Designing a minibinder against a Petrolisthes C-type lectin domain-containing protein

The target is a C-type lectin domain-containing protein from Petrolisthes, with the sequence: MGHQSCPPMYTLVGDQCLSLFFIGSVSWGEAGAFCQTLGGELITFKNATHYAEVVTHLKEAQLTSDFWIGGRYPNETLGWSWIDDSPMQLGTPYWAVRHKGDCQTRNVTYPELGETREANAGECYNYVQAPRHYLQGRCVSITYNHYYYMSDEDCLSKRSPLCVLTESDATYGVGGSVAQLSLP

The starting minibinder is: MKIKMSEFSKKFIEEIIEMLDSEEKEEFKELVNDLINNPDLSDDEEYKILKRIIKLIYEAIKRR

Co-folded model of the target and the binder:
């Protein structure tokens, strides 16, 4: 069907071209505009297999960046929805139920292994089902501390865009521009 | 925010560099180095650097 190679800035992941633009962090709206500048859009997850492929790619790339994805809460009628206005399924397997909390950690030395490990790094969690009952934020990210599960976040906070290439490379610069990123 | 330089990250940056002319390459390298290696950047300074990087990339893509 389509060409299997990806244009500059994109990497083939499964049957899609993705851009993990880790270099910078922008608001959700700016992230969407940036993806359009690259001929794409913020990623949406069609099914659990697609989601798992993307997370595997993030882990293999050894990134710790937080990423904006194409989900948000535009109004009560649509609720949590993808950028194409299709509904986002709530709960598992996508939405976080725990994330690393603010607790005191200590390095524990294992003399016989010659190693030091951070104690309680995996035990200090806040248990909050995303999306939160009260809208703290209306935009959706996948974050390193949530193990790249989805969480609701303030749309003005800064995260890296995760773009998927649309079917037309001719959309570079069309409908999206650097001016939409509030550049001088 | 710190940018971690994995094998993926290095290849990603190299692909951007290949799109740029010689003056743009030098500017891009300086900007990325500043983002990665300057812990004293304020949020405002970081944002300005990022906006300039995005402009370089956008203009290179438009030329293709």
């Amino acid at each position: 069907m389509g060409h299997q190679s990806c244009p500059p800035m994109y990497t083939l992941v499964g049957d899609q071209c993705l851009s993990l633009f880790f270099i910078g962090s922008v608001s959700w709206g700016e992230a969407g505009a940036f993806c359009q500048t690259l001929g794409g859009e913020l990623i949406t997850f069609k099914n659990a297999t697609h989601y798992a492929e993307v997370v595997t790619h993030l882990k293999e790339a050894q990134l710790t960046s937080d990423f904006w994805i194409g989900g948000r809460y535009p109004n009560e009628t649509l609720g949590w929805s993808w950028i194409d206005d299709s509904p986002m399924q709530l709960g598992t397997p996508y939405w976080a139920v725990r994330h690393k909390g603010d607790c005191q950690t200590r390095n524990v030395t294992y003399p016989e292994l010659g190693e030091t490990r951070e104690a309680n790094a995996g035990e200090c969690y806040n248990y909050v089902q995303a999306p939160r009952h009260y809208l703290q934020g209306r935009c959706v990210s996948i974050t390193y501390n949530h193990y790249y599960y989805m969480s609701d976040e303030d749309c003005l906070s800064k995260r890296s865009p995760l773009c998927v290439l649309t079917e037309s490379d001719a959309t570079y610069g069309v409908g999206g521009s650097v001016a939409q990123l509030s550049l001088p | 925010m710190k940018i971690k330089m994995s094998e993926f990250s290095k290849k990603f940056i190299e692909e951007i560099i290949e799109m740029l002319d010689s003056e743009e390459k030098e500017e891009f390298k300086e900007l990325v180095n500043d983002l990665i290696n300057n812990p004293d950047l304020s949020d405002d300074e970081e944002y300005k650097i990022l906006k300039r990087i995005i402009k370089l990339i956008y203009e290179a893509i438009k030329r293709r």

All structures and outcomes here are computed from predictions of the binding interface, not measured.

The first variant, F12S, changes a phenylalanine in the binder's first helix that rests against the target's M9, F21, F22 and I23. If tested, it should come out far behind the starting design, which remains the running best. No reliable binding position emerges. A small, polar serine probably cannot cover this greasy patch as the ring does.

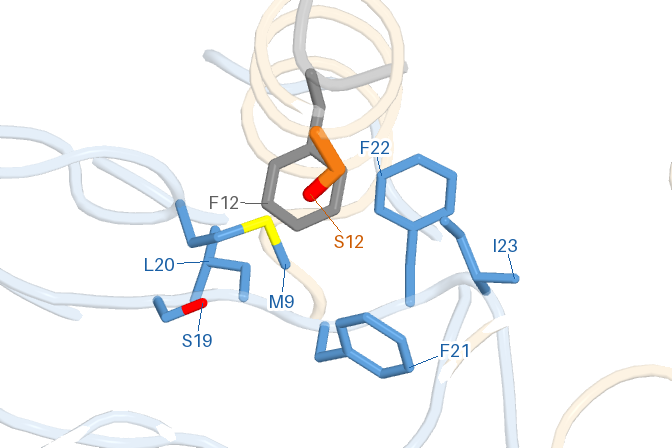
F12S laid onto the earlier pose, with the old side chain gray, the new one orange, and target residues including M9, F21, F22 and I23 blue. Dashes in these pictures mark polar contacts in a single prediction; the description keeps to bonds found in a majority of the models.

Next door, I13K replaces an isoleucine that touches the target's F22 and I23. Once it is made, the predicted interaction is badly undermined, and the binder's placement becomes uncertain. The likely cost is putting a charge against hydrophobic side chains that cannot compensate for the water it loses.

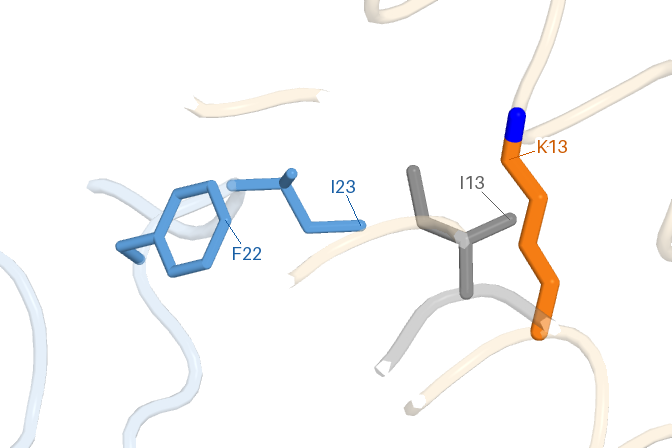
I13K beside the target's F22 and I23.

In the binder's third helix, Y47D replaces a tyrosine that only grazes the target's E30. This variant is predicted to perform better than the running best and is carried forward. The aspartate just reaches the target's K158. Attraction between opposite charges may help, though so faint a contact is a thin explanation.

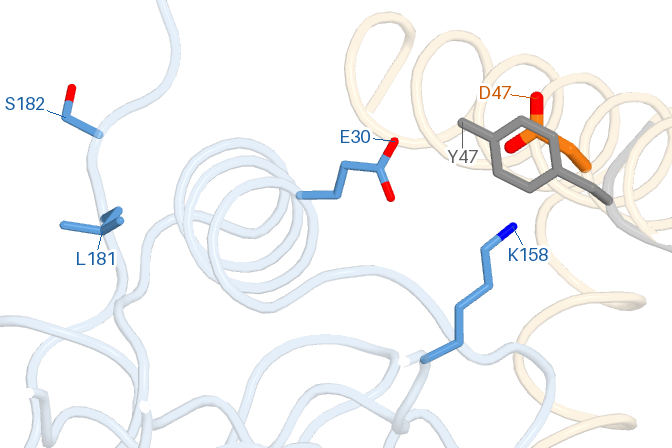
Y47D with the target's E30, K158, L181 and S182.

M5E changes a first-helix methionine that has no consistent contact with the target. The model expects binding to hold, and the substitution is set aside. The glutamate finds no partner either, which may explain the tie, although the binder's I54 picks up a contact with the target's F21.

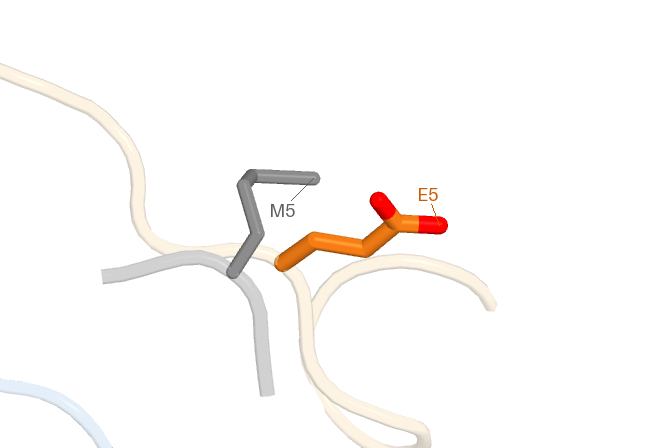
M5E, with no target residue near enough to draw.

F8L alters a first-helix ring nestled among the target's L20, F22, H57, A61 and L63. In a test, it should trail the running best by a wide margin. The binder no longer docks convincingly. Leucine is still hydrophobic, so this pocket seems to need the size or flat shape of a ring as well.

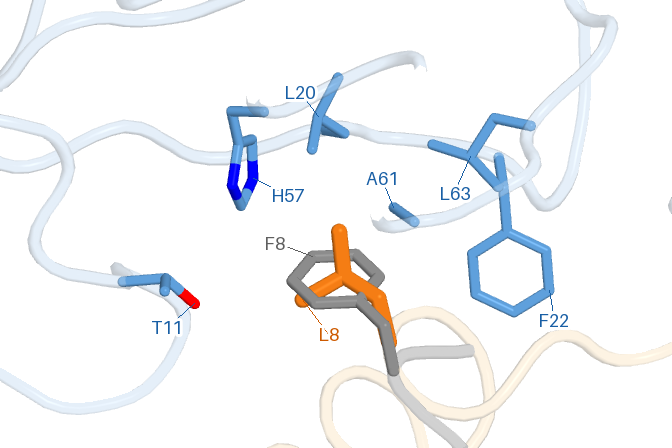
F8L among the target's L20, F22, H57, A61 and L63.

S6A removes a first-helix hydroxyl that hydrogen-bonds to the backbone of the target's A61. With this substitution, the modelled interaction is greatly weakened, leaving no dependable pose. Alanine's side chain cannot make that bond, which may be what holds this end of the helix in place in the current design.

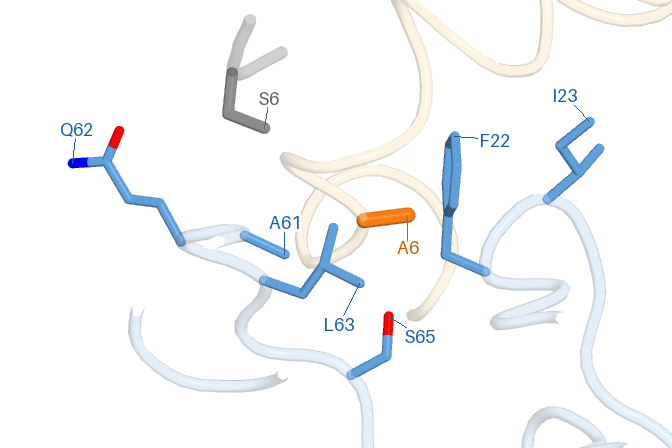
S6A laid onto the earlier pose, near the target's A61, Q62 and L63.

I16V takes one carbon from a first-helix side chain lying against the target's M9. The variant performs far worse than the running best in the prediction, which cannot place it with confidence. Valine may be too short to reach the methionine, though that hardly accounts for so large a loss.

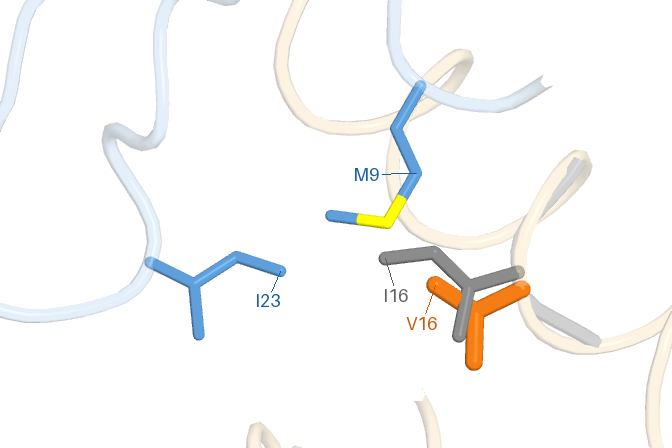
I16V laid onto the earlier pose, with the target's M9 and I23.

One turn along, M19W replaces a methionine touching the target's P8 and M9. Here the model expects binding to fall sharply. The tryptophan keeps only the proline contact, while the binder's F12 loses the target's L20 and the binder's E15 loses its hydrogen bond to the target's M9 backbone. The bulky ring plausibly nudges the helix out of position.

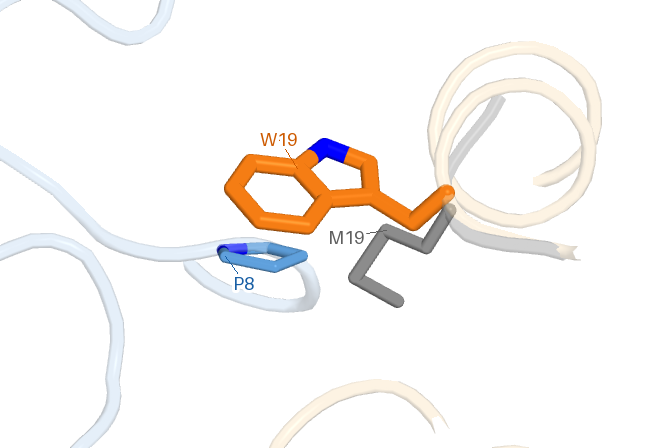
M19W and the target's P8, with the old binder laid onto the new pose.

F8Y adds a hydroxyl to the binder ring that sits among the target's L20, F22, H57, A61 and L63. If tested, it should come out ahead, so it joins Y47D in the running best. Tyrosine keeps all those contacts and hydrogen-bonds to the target's L20 backbone. The binder's I53 and I54 also gain contacts with the target's I23 and F21, respectively. The benefit likely comes from satisfying a polar backbone group while keeping the pocket filled.

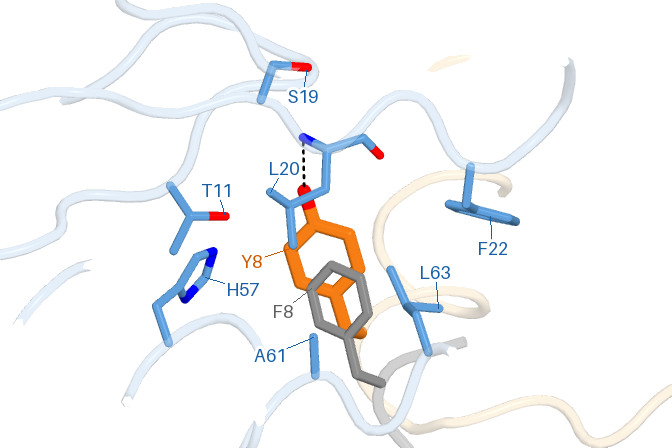
F8Y among the target's L20, F22, H57, A61 and L63.

I13F puts a ring in place of the isoleucine that now leans on the target's F22. Once it is made, the predicted interaction is preserved, and the running best stays as it is. Phenylalanine reaches both F22 and I23 on the target. Taken with I13K, this suggests that hydrophobicity matters more here than exact shape.

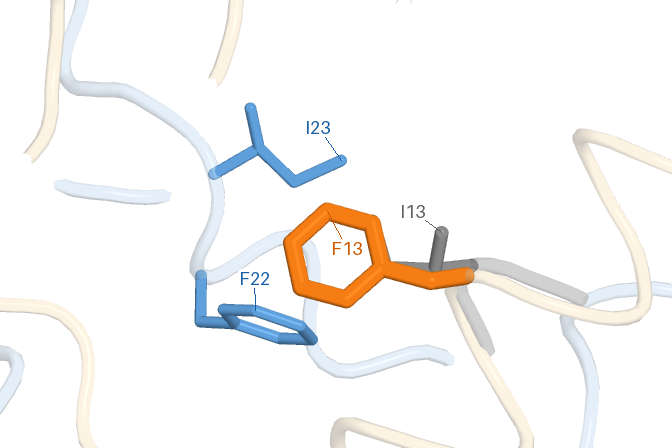
I13F beside the target's F22 and I23.

F12R/I16L changes two first-helix residues: the phenylalanine spanning the target's M9 and L20 through I23, and the isoleucine touching that same methionine. The pair is predicted to perform far worse than the running best, and no trustworthy complex results. A charged arginine on the hydrophobic patch is a natural suspect, but the two effects cannot be separated.

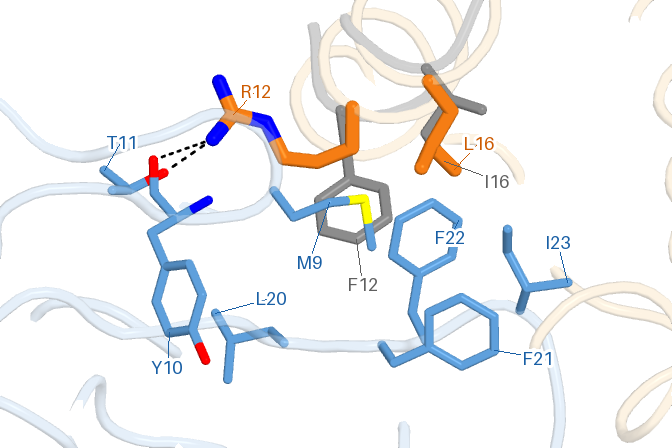
F12R/I16L with the target's M9, L20, F21, F22 and I23.

R64Q changes the binder's last residue, which brushes the target's Y172. The model expects binding to hold steady, and the arginine stays. Glutamine makes no lasting contact. The binder's E15 and I61 gain contacts with the target's P8 and M9, respectively, while its Y58 loses the target's V178. The tip of the chain probably contributes little.

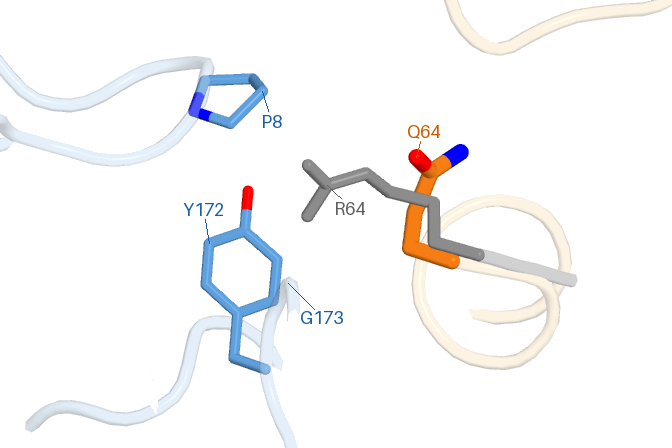
R64Q near the target's P8, Y172 and G173.

E15H replaces the first-helix glutamate that hydrogen-bonds to the target's M9 backbone. Put to the test, it should finish behind the running best. Histidine has no stable contact with the target, so the missing bond is the simplest explanation.

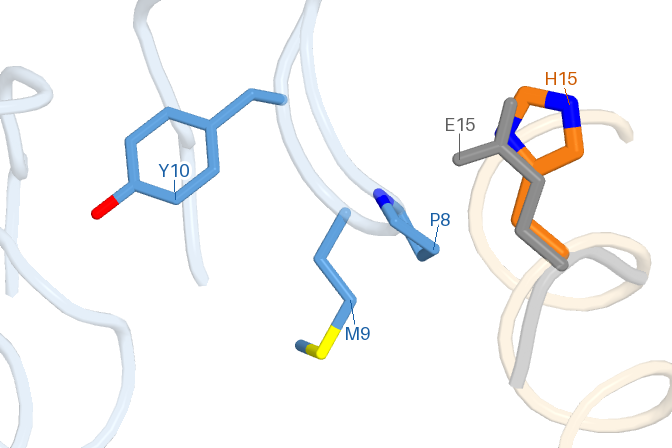
E15H near the target's P8, M9 and Y10.

S6L puts a branched hydrophobic side chain where serine bonds to the target's A61 backbone. With it in place, the computed interaction is severely undermined and the binding position is unclear. Like alanine, leucine presumably gives up the hydrogen bond with nothing to replace it.

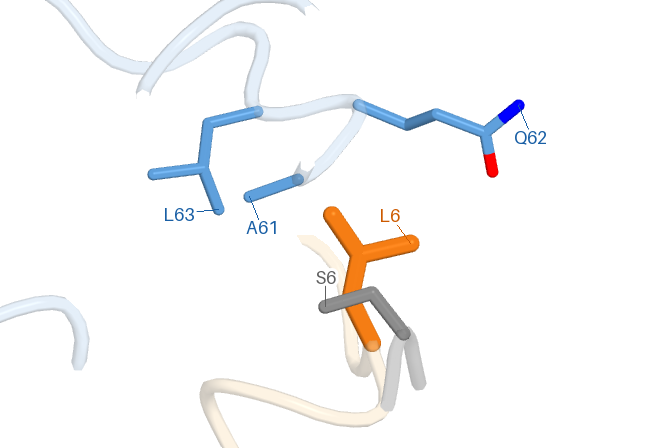
S6L beside the target's A61, Q62 and L63.

M5E/S6R changes both the methionine that has no regular partner and the serine bonded to the target's A61. This variant is predicted to perform better and becomes the running best. The binder's R6 makes no steady contact, but its E5 lies against the target's F22, L63 and S65, hydrogen-bonding to the T64 and S65 backbone and the S65 side chain. The binder's K2 also bonds to the target's T64, and its M1 meets the target's F22.

In exchange, the binder's Y8 loses its bond to the target's L20, and its S9 and F12 ease away from the target's F22. The start of the chain seems to settle into a new polar network that makes the serine dispensable. M5E alone was neutral in an earlier design and S6R is untested alone, so neither gets sole credit.

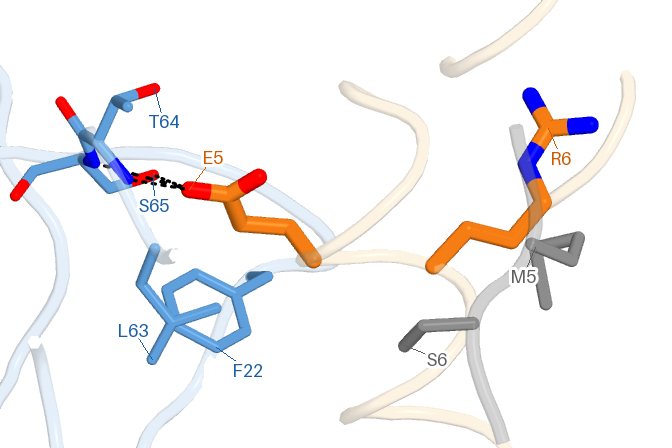
M5E/S6R with the target's F22, L63, T64 and S65, the old binder laid onto the new pose.

S9A changes a first-helix serine that now only skims the target's F22. The model expects binding to drop steeply. Alanine does settle against that ring, but the binder's K2 and K4 lose their hydrogen bonds to the target's T64 and Q62, respectively. Closer packing here may pull the start of the chain away from its partners.

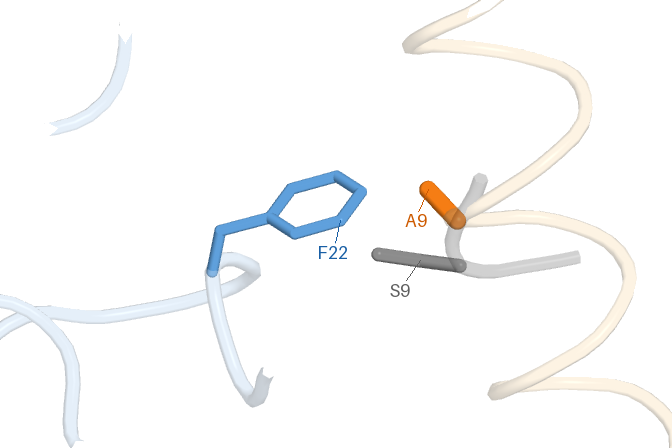
S9A beside the target's F22.

F12N puts a polar amide in place of the ring now touching the target's M9, F21 and I23. If tested, it should come out behind the running best. Asparagine keeps only the target's M9, which the binder's E15 and I61 no longer pack against. Once again, the likely cause is lost hydrophobic cover.

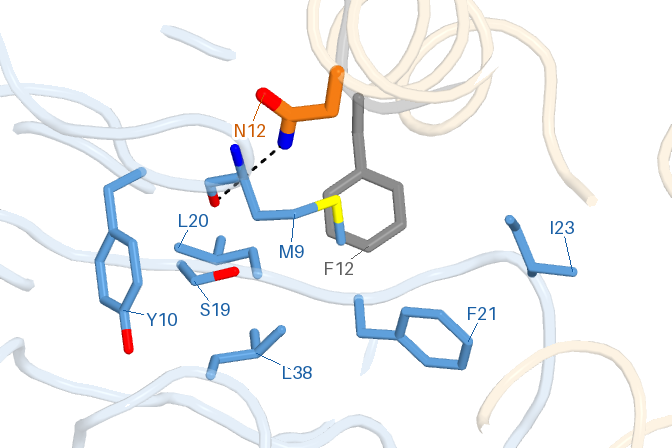
F12N with target residues including M9, F21 and I23.

The best design overall carries M5E/S6R/F8Y/Y47D and is predicted to bind far better than the start, with a confidently modelled interface. Its sequence is: MKIKEREYSKKFIEEIIEMLDSEEKEEFKELVNDLINNPDLSDDEEDKILKRIIKLIYEAIKRR

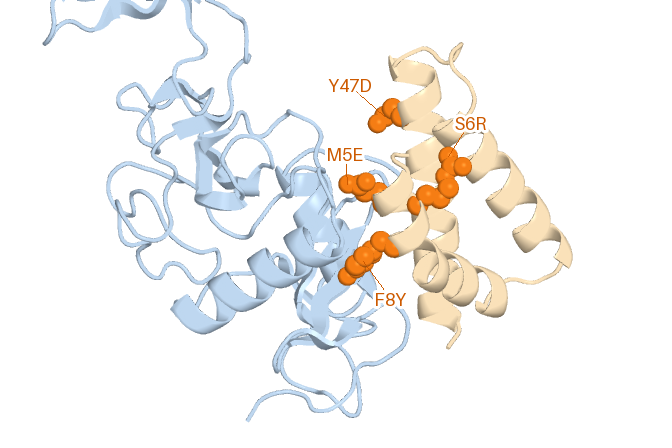
The final complex, with the target pale blue, the binder pale orange, and side chains that differ from the start as orange spheres.

The predictions favor a binder whose first helix presents a closely fitted hydrophobic face. Binder position 8 wants an aromatic ring, preferably tyrosine, which in the final design hydrogen-bonds to the target's H57. Position 12 wants phenylalanine over the target's M9, F21 and I23, and position 13 accepts isoleucine or phenylalanine. Beside the target's M9, isoleucine is preferred to valine at binder position 16, and methionine to tryptophan at 19.

Around that face, the predictions favor polar anchors: glutamate at binder position 15 for the target's M9 backbone, and hydrogen bonds to the target's stretch from A61 to S65. The binder's S6 can serve that stretch, but E5 paired with R6, supported by K2 and K4 and with S9 retained, does better. On the third helix, aspartate is preferred to tyrosine at 47, even though it ends up near the like charge of the target's E30. The changes to avoid are polar or charged residues on the hydrophobic face, side chains that underfill or crowd it, and any loss of an anchoring hydrogen bond without a replacement.